# Antibody Fv variants against a LamD-like capsid decoration protein

The target is the LamD-like capsid decoration protein from Zierdtviridae.

Target sequence: MAGLTPTRTNNQNVRDHTWLASREGVENARSITLHYASLNAAGTHKLENWVRGGTPLGEITTAGATKGQLGLYDPTATDGRQKHAGFLLDSVQLSDPVTGQANTPITGALHQRGQVLVNRLPVAFDASDADVSPYFIYRTQ

Starting Fv, with VH and VL each numbered sequentially: VH: EVQLVQSGAEVKKPGSSVKVSCKASGYTFTYYAMHWVRQAPGQGLEWIGEIKTIKDKTKYNQKFKDRATLTVDKSTSTAYMELSSLRSEDTAVYYCARTDLRYLDYRMDVWGQGTLVTVSS VL: DIQMTQSPSSVSASVGDRVTITCKASQSINIYFAWYQQKPGKSPKLLIYKAGTLQSGVPSRFSDSGSGTDFTLTISSLQPEDFATYFCQQYMLSPFTFGGGTKVEIK

Co-folded model of the target and the binder:
């Protein structure tokens, strides 16, 4: 941590778990490597240089340097991200806030099962989509 | 220029069907969902459903599920809405509108000009 | 279904007036909210989405406020071209639903 320069948003959104309707699966979250390029795209899933917890993710399955990384769930993708794998558990910093350099590798936690409050996710998420993970109960309250 | 151009007005009898077309141009068709929304004379807007054009996945307002059919033809970048078992209360202007699927952003940023469907005996 | 209750149903105002339109959702919709303008004989036009983000090409006199259940559209200085009907919409949950509309008439 930068002891001389306070991190402006360091602790505000990292563990914002208001989108969780239960603690089921939190302790069993999978350690993952995040896909920078898809997550760096503009959208409500980002706050400055951070990806917000609750962001829906999909795993890249196409061969190449990014295979196995978790990127932004994108129903139009053909690289594997079109299949919803779960949600980013905690907010993750994508890049250095001073230099703008990507933090590679970027490590996060994938929440893979439990109960989710759809109306508290950082994106508009269509829980009725057939490619959405069946391992969650999607609620509004 | 992004455009959605709909088929012309139709007059139908009760019990029949109508199929409205919406031809898209100026953008990558498969990056967007197509929505259908209707507006009865002097009334508000009512969402009928959407079709996610990449895999022809549909979602319907339950009110219309048994009567509405949404399809696309990717080769012509054209979406279709068919409504069957028409009643007089189906008289409305029917709009197509797109939403961007890539960013989980369901704003309807471009609309067709509308198609008046009149159901009368 | 999430009901969107819009008020007033109509307002009569002069050029230069500040106009305020309200919309209430029957349950929290976070920021998944949009405003549309519709002129007679025309299709709706998106003004604001994500509860506060102005669509490209929309004049800065349009703004909104609110989150959760209560939302307000403000036209800070009404212009003659702002004569129209305004609709709110939620897009958090299917079916997407619209408010009943507010007709803004220029005196």
């Amino acid at each position: 941590m930068a002891g001389l320069t306070p991190t402006r948003t360091n602790n505000q959104n990292v563990r914002d778990h208001t989108w969780l309707a239960s603690r089921e699966g939190v302790e069993n979250a999978r350690s993952i490597t995040l896909h920078y390029a898809s997550l760096n795209a503009a959208g409500t899933h980002k706050l400055e240089n951070w990806v917000r917890g609750g962001t829906p993710l999909g795993e890249i399955t196409t061969a190449g340097a990014t295979k196995g990384q978790l990127g932004l769930y994108d129903p139009t993708a053909t690289d594997g991200r079109q299949k919803h794998a779960g949600f980013l558990l905690d907010s993750v910093q994508l890049s250095d806030p001073v230099t703008g350099q990507a933090n590679t590798p970027i490590t996060g936690a994938l929440h893979q099962r439990g109960q989710v409050l759809v109306n508290r996710l950082p994106v508009a998420f269509d829980a009725s989509d057939a490619d959405v993970s069946p391992y969650f109960i999607y609620r509004t309250q | 220029e992004v455009q959605l151009v709909q088929s012309g007005a139709e007059v139908k009898k009760p019990g029949s069907s109508v199929k409205v077309s919406c031809k898209a141009s100026g953008y990558t068709f498969t990056y967007y969902a197509m929505h259908w929304v209707r507006q009865a004379p002097g009334q508000g807007l009512e969402w009928i459903g959407e079709i996610k054009t990449i895999k022809d996945k549909t979602k319907y307002n339950q009110k219309f599920k048994d009567r509405a059919t949404l399809t696309v033809d990717k080769s012509t970048s054209t979406a279709y809405m068919e409504l069957s078992s028409l009643r007089s209360e189906d008289t409305a202007v029917y709009y197509c509108a797109r939403t961007d699927l890539r960013y989980l952003d369901y704003r309807m940023d471009v609309w067709g000009q509308g198609t008046l469907v009149t159901v009368s005996s | 279904d999430i009901q969107m209750t819009q008020s007033p149903s109509s307002v009569s105002a002069s050029v230069g007036d500040r106009v305020t339109i309200t919309c209430k959702a029957s349950q929290s919709i976070n920021i998944y909210f949009a405003w549309y303008q519709q002129k007679p004989g025309k299709s709706p036009k998106l003004l604001i989405y994500k509860a506060g983000t102005l669509q490209s090409g929309v004049p800065s006199r349009f703004s909104d406020s609110g989150s959760g259940t209560d939302f307000t559209l403000t036209i800070s200085s009404l212009q003659p071209e702002d004569f129209a009907t305004y609709f709110c919409q939620q897009y958090m949950l299917s079916p997407f639903t619209f408010g009943g509309g507010t007709k803004v008439e220029i005196k």

All structures and outcomes here come from computed predictions of the interface, not from measurements of binding.

1. The first mutant is VH p.Tyr31Met + VL p.Tyr91Asn. In the starting design, these tyrosines only graze target Thr76 and Ala124, respectively. The pair is strongly disfavored by the calculation, and the starting design remains the current lead. No reliable binding mode emerges, which such light contacts do not explain.

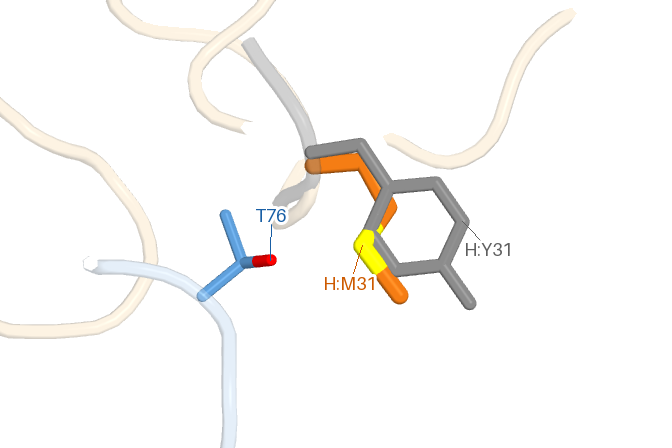
VH p.Tyr31Met near target Thr76, with the old side chain in gray, the new one in orange and the target in blue. Each close-up shows one of several predicted models, with close polar atoms joined by dashes; the description keeps to bonds found in a majority of the models.

2. VH p.Thr30Tyr + VL p.Tyr91Val replaces residues that lightly touch target Thr76 and Ala124, respectively. The predicted effect is neutral, and neither change is kept. VH Tyr30 rests against target Thr76, while VL Val91 still grazes target Ala124. VH Ile54 gains contact with target Pro75 as VH Leu104 loses target Pro56, so gains and losses may cancel.

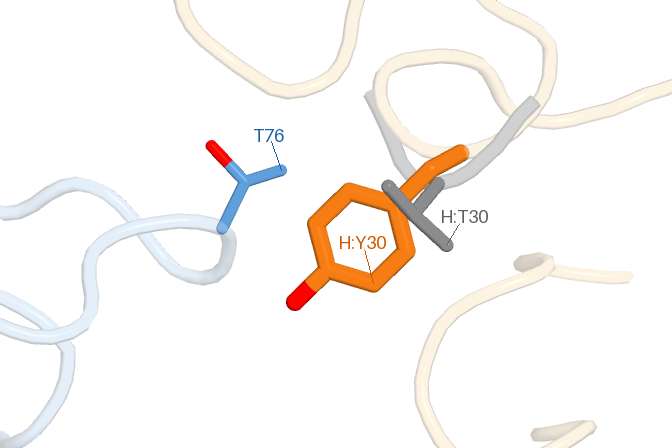
VH p.Thr30Tyr beside target Thr76.

3. In VH p.Lys59Gln + VL p.Met92Tyr, the original lysine forms a salt bridge with target Asp126 and the methionine lies against target Asn119. Computed binding goes down sharply, and the Fv cannot be placed with confidence. Either the lost charge pair or a rigid ring replacing a flexible chain could be responsible.

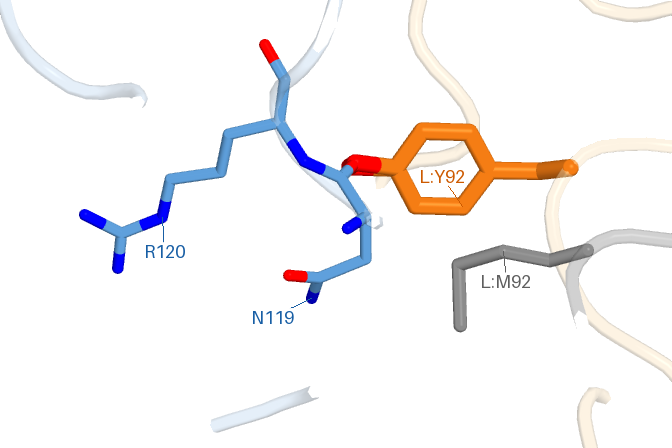
VL p.Met92Tyr with target Asn119 and Arg120.

4. VH p.Ile54His + VH p.Lys55Asn alters an isoleucine that brushes target Pro75 and Thr76 and a lysine paired with target Asp131. The mutant scores about level with the current lead and is not retained. VH His54 packs against target Pro75 and Thr76 and hydrogen-bonds to the proline backbone. This may offset two losses: VH Asn55 has no stable partner, and VH Arg102 no longer rests on target Thr76.

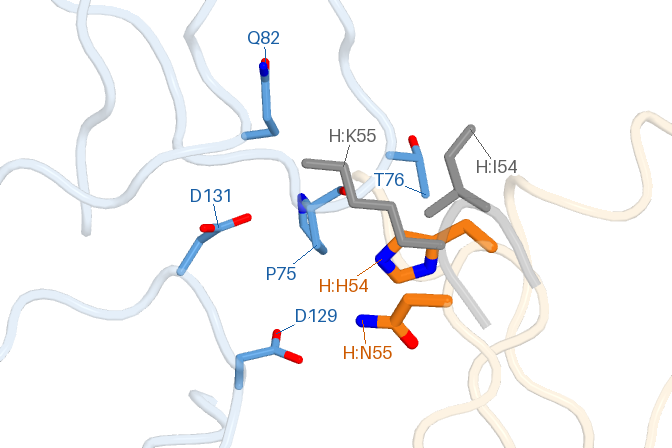
VH p.Ile54His + VH p.Lys55Asn with target Pro75, Thr76, Gln82, Asp129 and Asp131.

5. The next mutant is VH p.Lys52Arg + VH p.Ile54Trp + VH p.Leu104Ile. The lysine bridges to target Asp126 and Asp129, the isoleucine skims target Pro75 and Thr76, and the leucine sits on target Pro56, Tyr73 and Val123. The predicted effect is strongly negative, with no dependable complex. Tryptophan's bulk or the altered shape of either conservative replacement may spoil the fit.

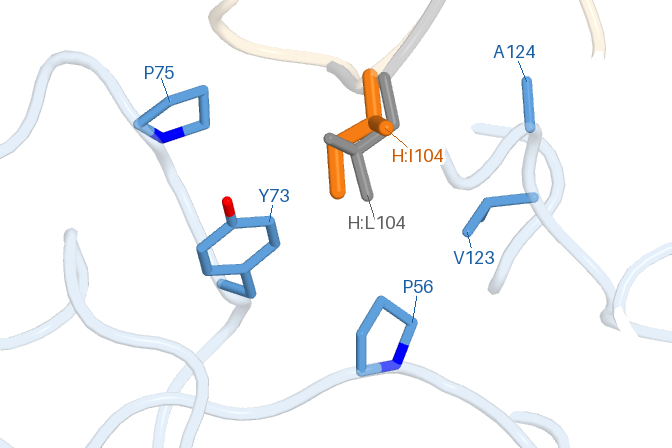
VH p.Leu104Ile among target Pro56, Tyr73, Pro75, Val123 and Ala124.

6. VH p.Leu101Phe + VH p.Leu104Asn changes two CDR-H3 leucines, the first against target Thr76 and the second against target Pro56, Tyr73 and Val123. The mutant scores far below the current lead, and its placement is uncertain. A polar amide probably suits that hydrophobic patch poorly, although the phenylalanine may also contribute.

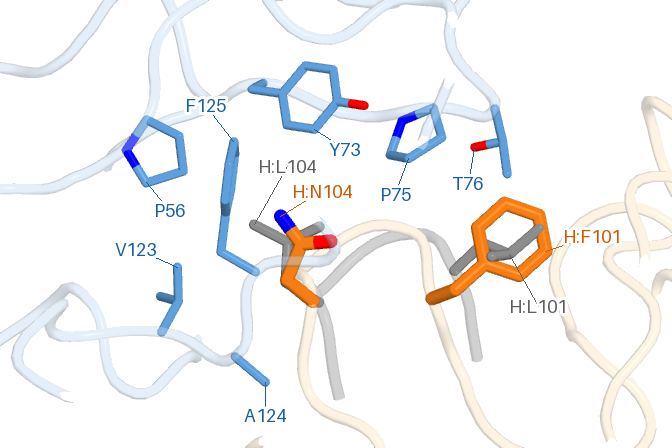
VH p.Leu101Phe + VH p.Leu104Asn with target residues including Pro56, Tyr73, Thr76 and Val123.

7. VH p.Ile54Glu + VH p.Tyr106Arg + VL p.Tyr91Val affects marginal contacts: the first with target Pro75 and Thr76, the second with Asp126 and the third with Ala124. The calculation strongly disfavors the mutant and finds no convincing pose. Since VL Val91 is tolerated in mutant 2, the two new charges are the likelier cause.

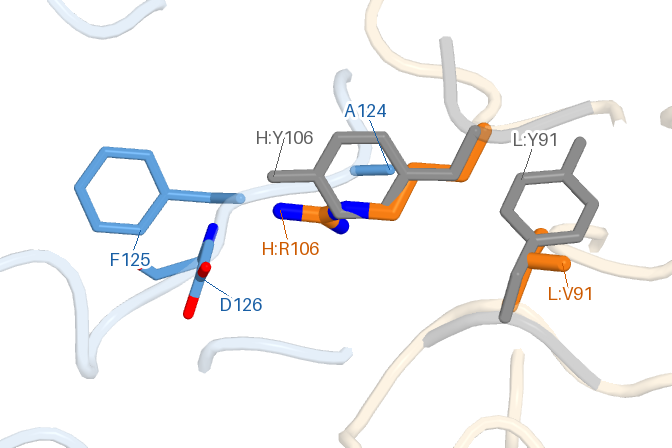
VH p.Tyr106Arg + VL p.Tyr91Val, superimposed on the earlier design's pose, with target Ala124, Phe125 and Asp126.

8. In VH p.Asp105Thr + VH p.Arg107Glu + VL p.Ile31Tyr, only the isoleucine starts with a steady contact, to target Thr44. Computed binding goes up, and all three changes enter the current lead. VL Tyr31 spans target Thr44, Arg52 and Pro122 and hydrogen-bonds to the arginine. Its broad ring and hydroxyl plausibly explain the gain, though the VH changes, still without stable target contacts, could act through loop shape or charge.

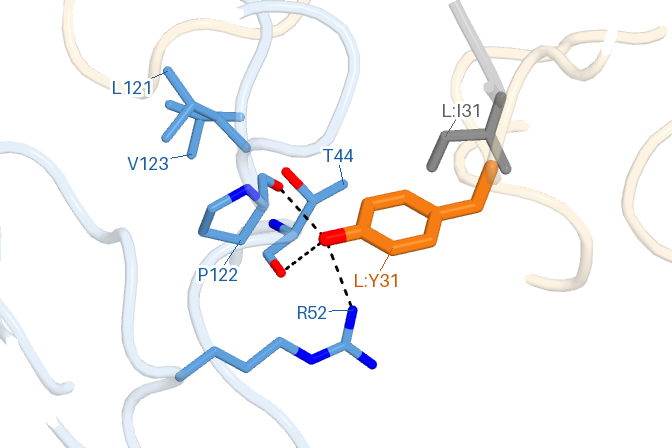
VL p.Ile31Tyr with target Thr44, Arg52, Leu121, Pro122 and Val123.

9. VH p.Arg102Lys + VH p.Leu104Phe replaces an arginine lying along target Asp74 and Thr76 and a leucine that contacts target Tyr73, Pro75 and Val123 and shares a backbone hydrogen bond with Ala124. The predicted effect is large and negative. The lysine hardly reaches target Asp74, while the phenylalanine keeps target Val123 but otherwise meets Gly43, His45 and Leu72. The ring may be too large for the leucine's site, compounding the weaker contact at VH position 102.

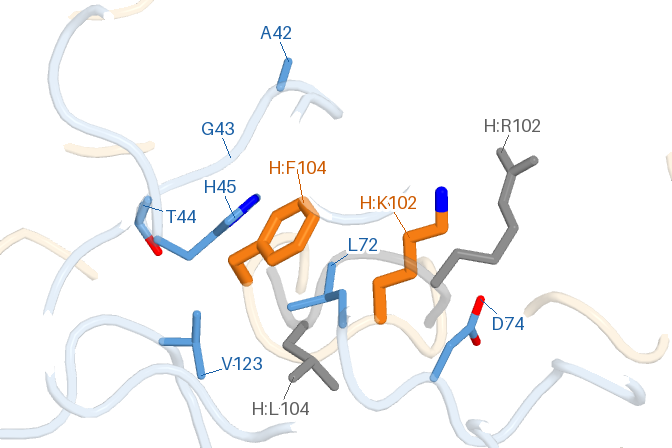
VH p.Arg102Lys + VH p.Leu104Phe with target residues including Gly43, His45, Leu72, Asp74 and Val123.

10. In VH p.Thr30Leu + VH p.Lys52Arg + VH p.Arg102Lys, the original threonine grazes target Thr76, the lysine pairs with target Asp126, and the arginine covers target Asp74 and Thr76. The mutant scores below the current lead. VH Arg52 bridges to target Asp126 and Asp129, VH Leu30 stays peripheral, and VH Tyr31 gains packing with target Thr76. VH Lys102 pairs with target Asp74 but leaves Thr76 and approaches target Arg81, where repulsion may help outweigh the added salt bridges.

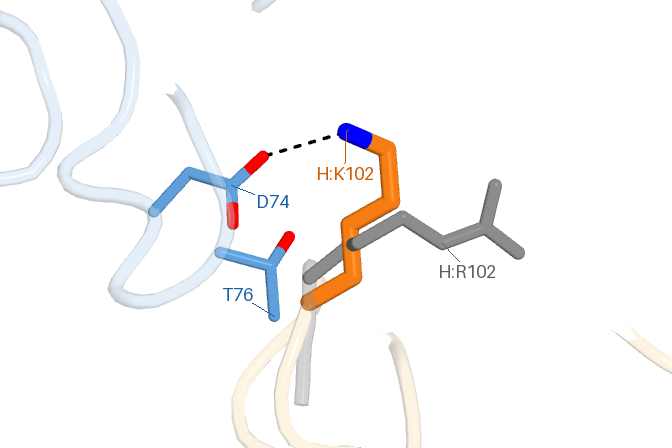
VH p.Arg102Lys beside target Asp74 and Thr76.

11. This mutant combines VH p.Arg102Lys + VL p.Asn30Gln + VL p.Tyr32Glu. The arginine contacts target Asp74 and Thr76, and the asparagine skims target Asn119 to Leu121. The tyrosine covers target Pro122 to Ala124 and hydrogen-bonds to the backbone of Leu121 and Val123. Computed binding goes down steeply, leaving no trustworthy pose. One possible cause is the cost of burying a carboxylate against a largely nonpolar stretch.

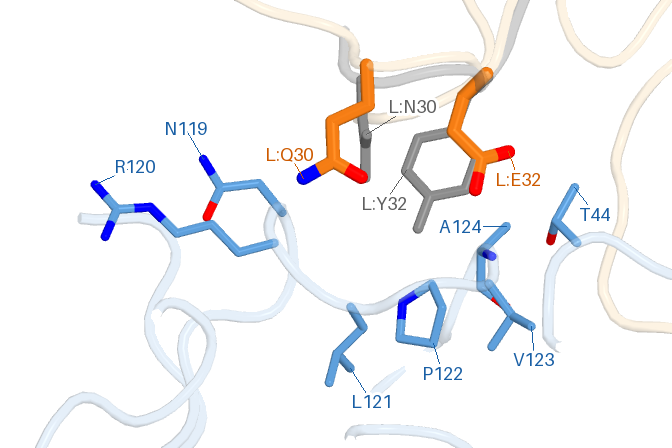
VL p.Asn30Gln + VL p.Tyr32Glu with target Thr44 and Asn119 through Ala124.

12. VH p.Lys57Phe removes a lysine that hydrogen-bonds to the backbone of target Ser128. Computed binding is essentially unchanged, and the current lead stands. The ring lies against target Asp129, and VH Lys59 adds packing with target Asp126, perhaps compensating for the lost bond.

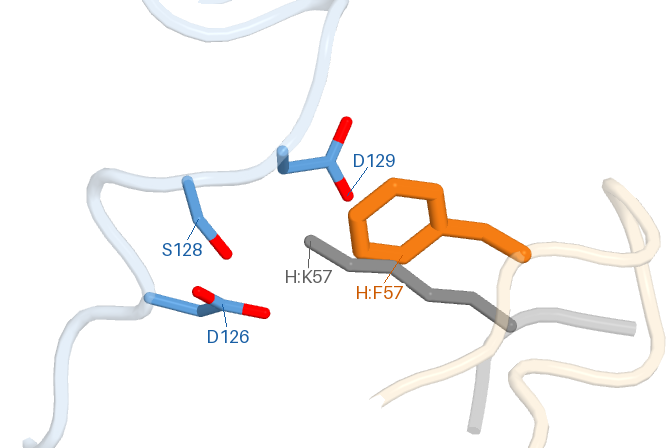
VH p.Lys57Phe near target Asp126, Ser128 and Asp129.

13. VL p.Tyr32Gly removes the side chain that covers target Pro122 to Ala124 and bonds to the backbone of Leu121 and Val123. The change is favored by the calculation and joins the current lead. The glycine makes no lasting contact, but VL Ser28 gains a backbone hydrogen bond with target Asn119, and VL Asn30 packs against target Arg120 and bonds to its backbone. Less bulk or more backbone freedom may let CDR-L1 settle closer, which the glutamate of mutant 11 might not allow.

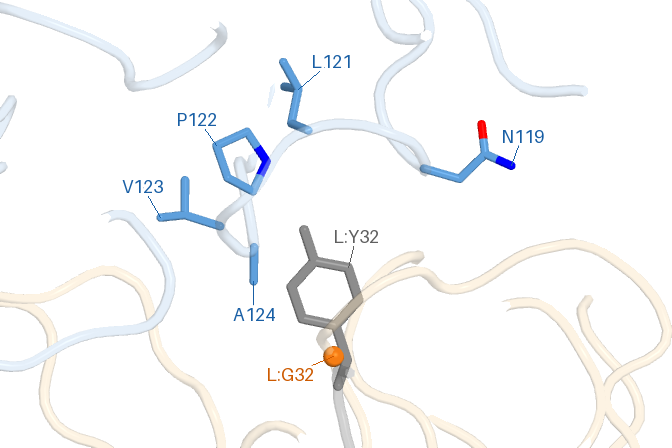
VL p.Tyr32Gly with target Asn119 and Leu121 through Ala124.

14. In VH p.Tyr31Asp + VH p.Arg102Lys + VH p.Leu104Gly, the original tyrosine brushes target Thr76 and the arginine rests on target Asp74 and Thr76. The leucine engages target Pro56, Tyr73, Val123 and the Ala124 backbone. The mutant scores far below the current lead. The Fv shifts: VH Asp31 has no stable partner, VH Lys102 moves to target Ala41, VH Gly104 makes only glancing contacts, and VH Lys52 loses both salt bridges. VH Tyr103 now occupies target Pro56, Tyr73 and Pro75, suggesting that the loop rearranges to cover the vacated patch.

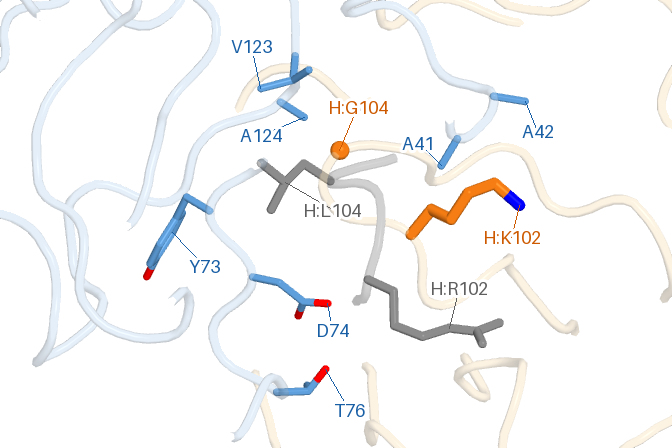
VH p.Arg102Lys + VH p.Leu104Gly with target residues including Ala41, Tyr73, Asp74, Thr76 and Val123.

15. VL p.Asn30Ser + VL p.Phe33Leu replaces an asparagine that lies against target Arg120 and bonds to the Arg120 and Leu121 backbone, and a phenylalanine without steady target contact. The predicted effect is positive, and both changes are carried forward. The serine keeps those contacts except the bond to Arg120, and the leucine does not engage the target. VL Lys50 gains a backbone hydrogen bond with target Gly43, and VH Lys57 packs against target Ser128, so the benefit may be an indirect adjustment of fit.

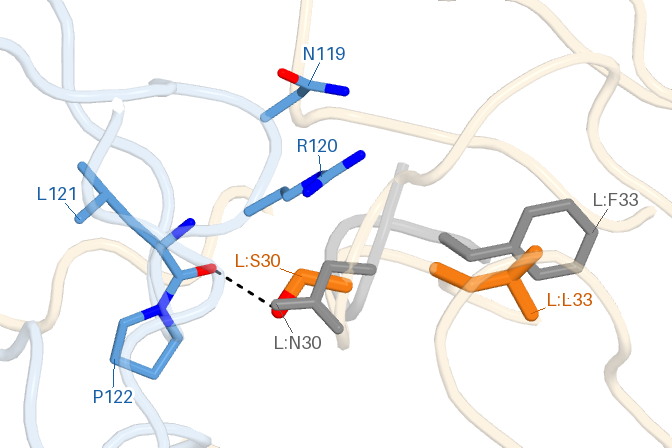
VL p.Asn30Ser + VL p.Phe33Leu with target Asn119 through Pro122.

16. VH p.Arg102Lys + VL p.Tyr91Phe changes the arginine on target Asp74 and Thr76 and a tyrosine now resting on target Ala124. The calculation disfavors the pair. The phenylalanine preserves the Ala124 contact, but the lysine retains only Asp74, and VL Lys50 loses its bond to target Gly43. Lysine may lack the reach and flat guanidinium group needed to span Asp74 and Thr76, although the missing tyrosine hydroxyl could also matter.

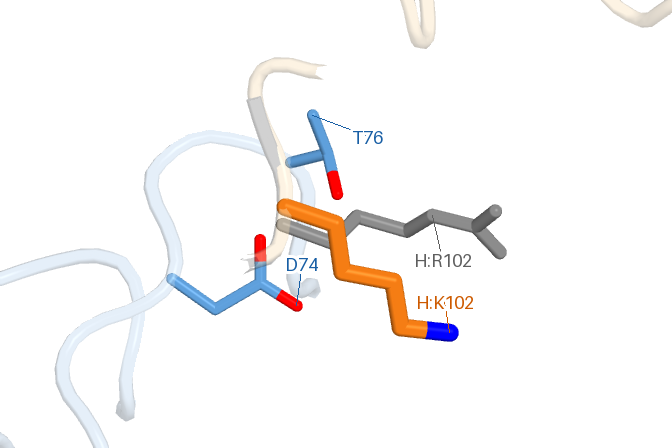
VH p.Arg102Lys with target Asp74 and Thr76.

The best design overall is mutant 15, whose predicted binding is far above that of the start, with a confidently modelled interface. It carries VH p.Asp105Thr + VH p.Arg107Glu + VL p.Asn30Ser + VL p.Ile31Tyr + VL p.Tyr32Gly + VL p.Phe33Leu.

Final Fv: VH: EVQLVQSGAEVKKPGSSVKVSCKASGYTFTYYAMHWVRQAPGQGLEWIGEIKTIKDKTKYNQKFKDRATLTVDKSTSTAYMELSSLRSEDTAVYYCARTDLRYLTYEMDVWGQGTLVTVSS VL: DIQMTQSPSSVSASVGDRVTITCKASQSISYGLAWYQQKPGKSPKLLIYKAGTLQSGVPSRFSDSGSGTDFTLTISSLQPEDFATYFCQQYMLSPFTFGGGTKVEIK

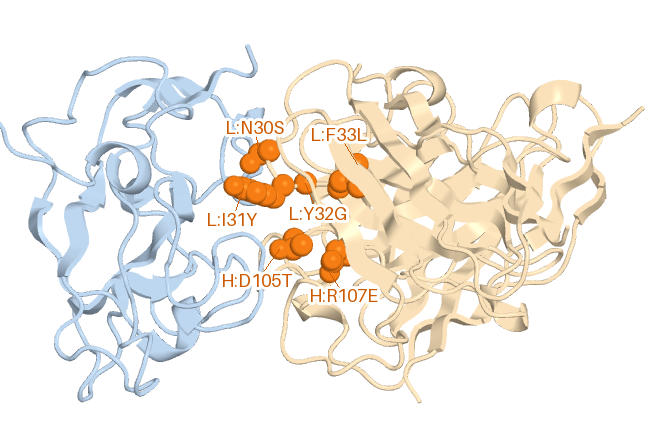
The final complex, with the target in pale blue, the Fv in pale orange and side chains that differ from the start as orange spheres.

Against this target, the predictions favor a CDR-H3 with leucine at VH 104, on the hydrophobic patch around target Tyr73 and Val123, and arginine at VH 102, across target Asp74 and Thr76. Isoleucine, asparagine, phenylalanine or glycine at the former and lysine at the latter are best avoided: every mutant containing one scores lower, though always alongside other changes.

In CDR-H2, the favored design keeps VH Lys52, Lys55, Lys57 and Lys59 opposite the acidic loop bearing target Asp126, Asp129 and Asp131. VH Lys55 and Lys57 appear replaceable when other contacts compensate, whereas the combinations altering VH Lys52 or Lys59 are all disfavored.

The predicted gains center on CDR-L1. They favor a hydrogen-bonding aromatic at VL 31, reaching target Thr44, Arg52 and Pro122, flanked by small residues that appear to let the loop follow target Asn119 to Leu121: serine at VL 30 and glycine at VL 32. Only the glycine's benefit is shown in isolation, and an acidic side chain in its place is probably best avoided.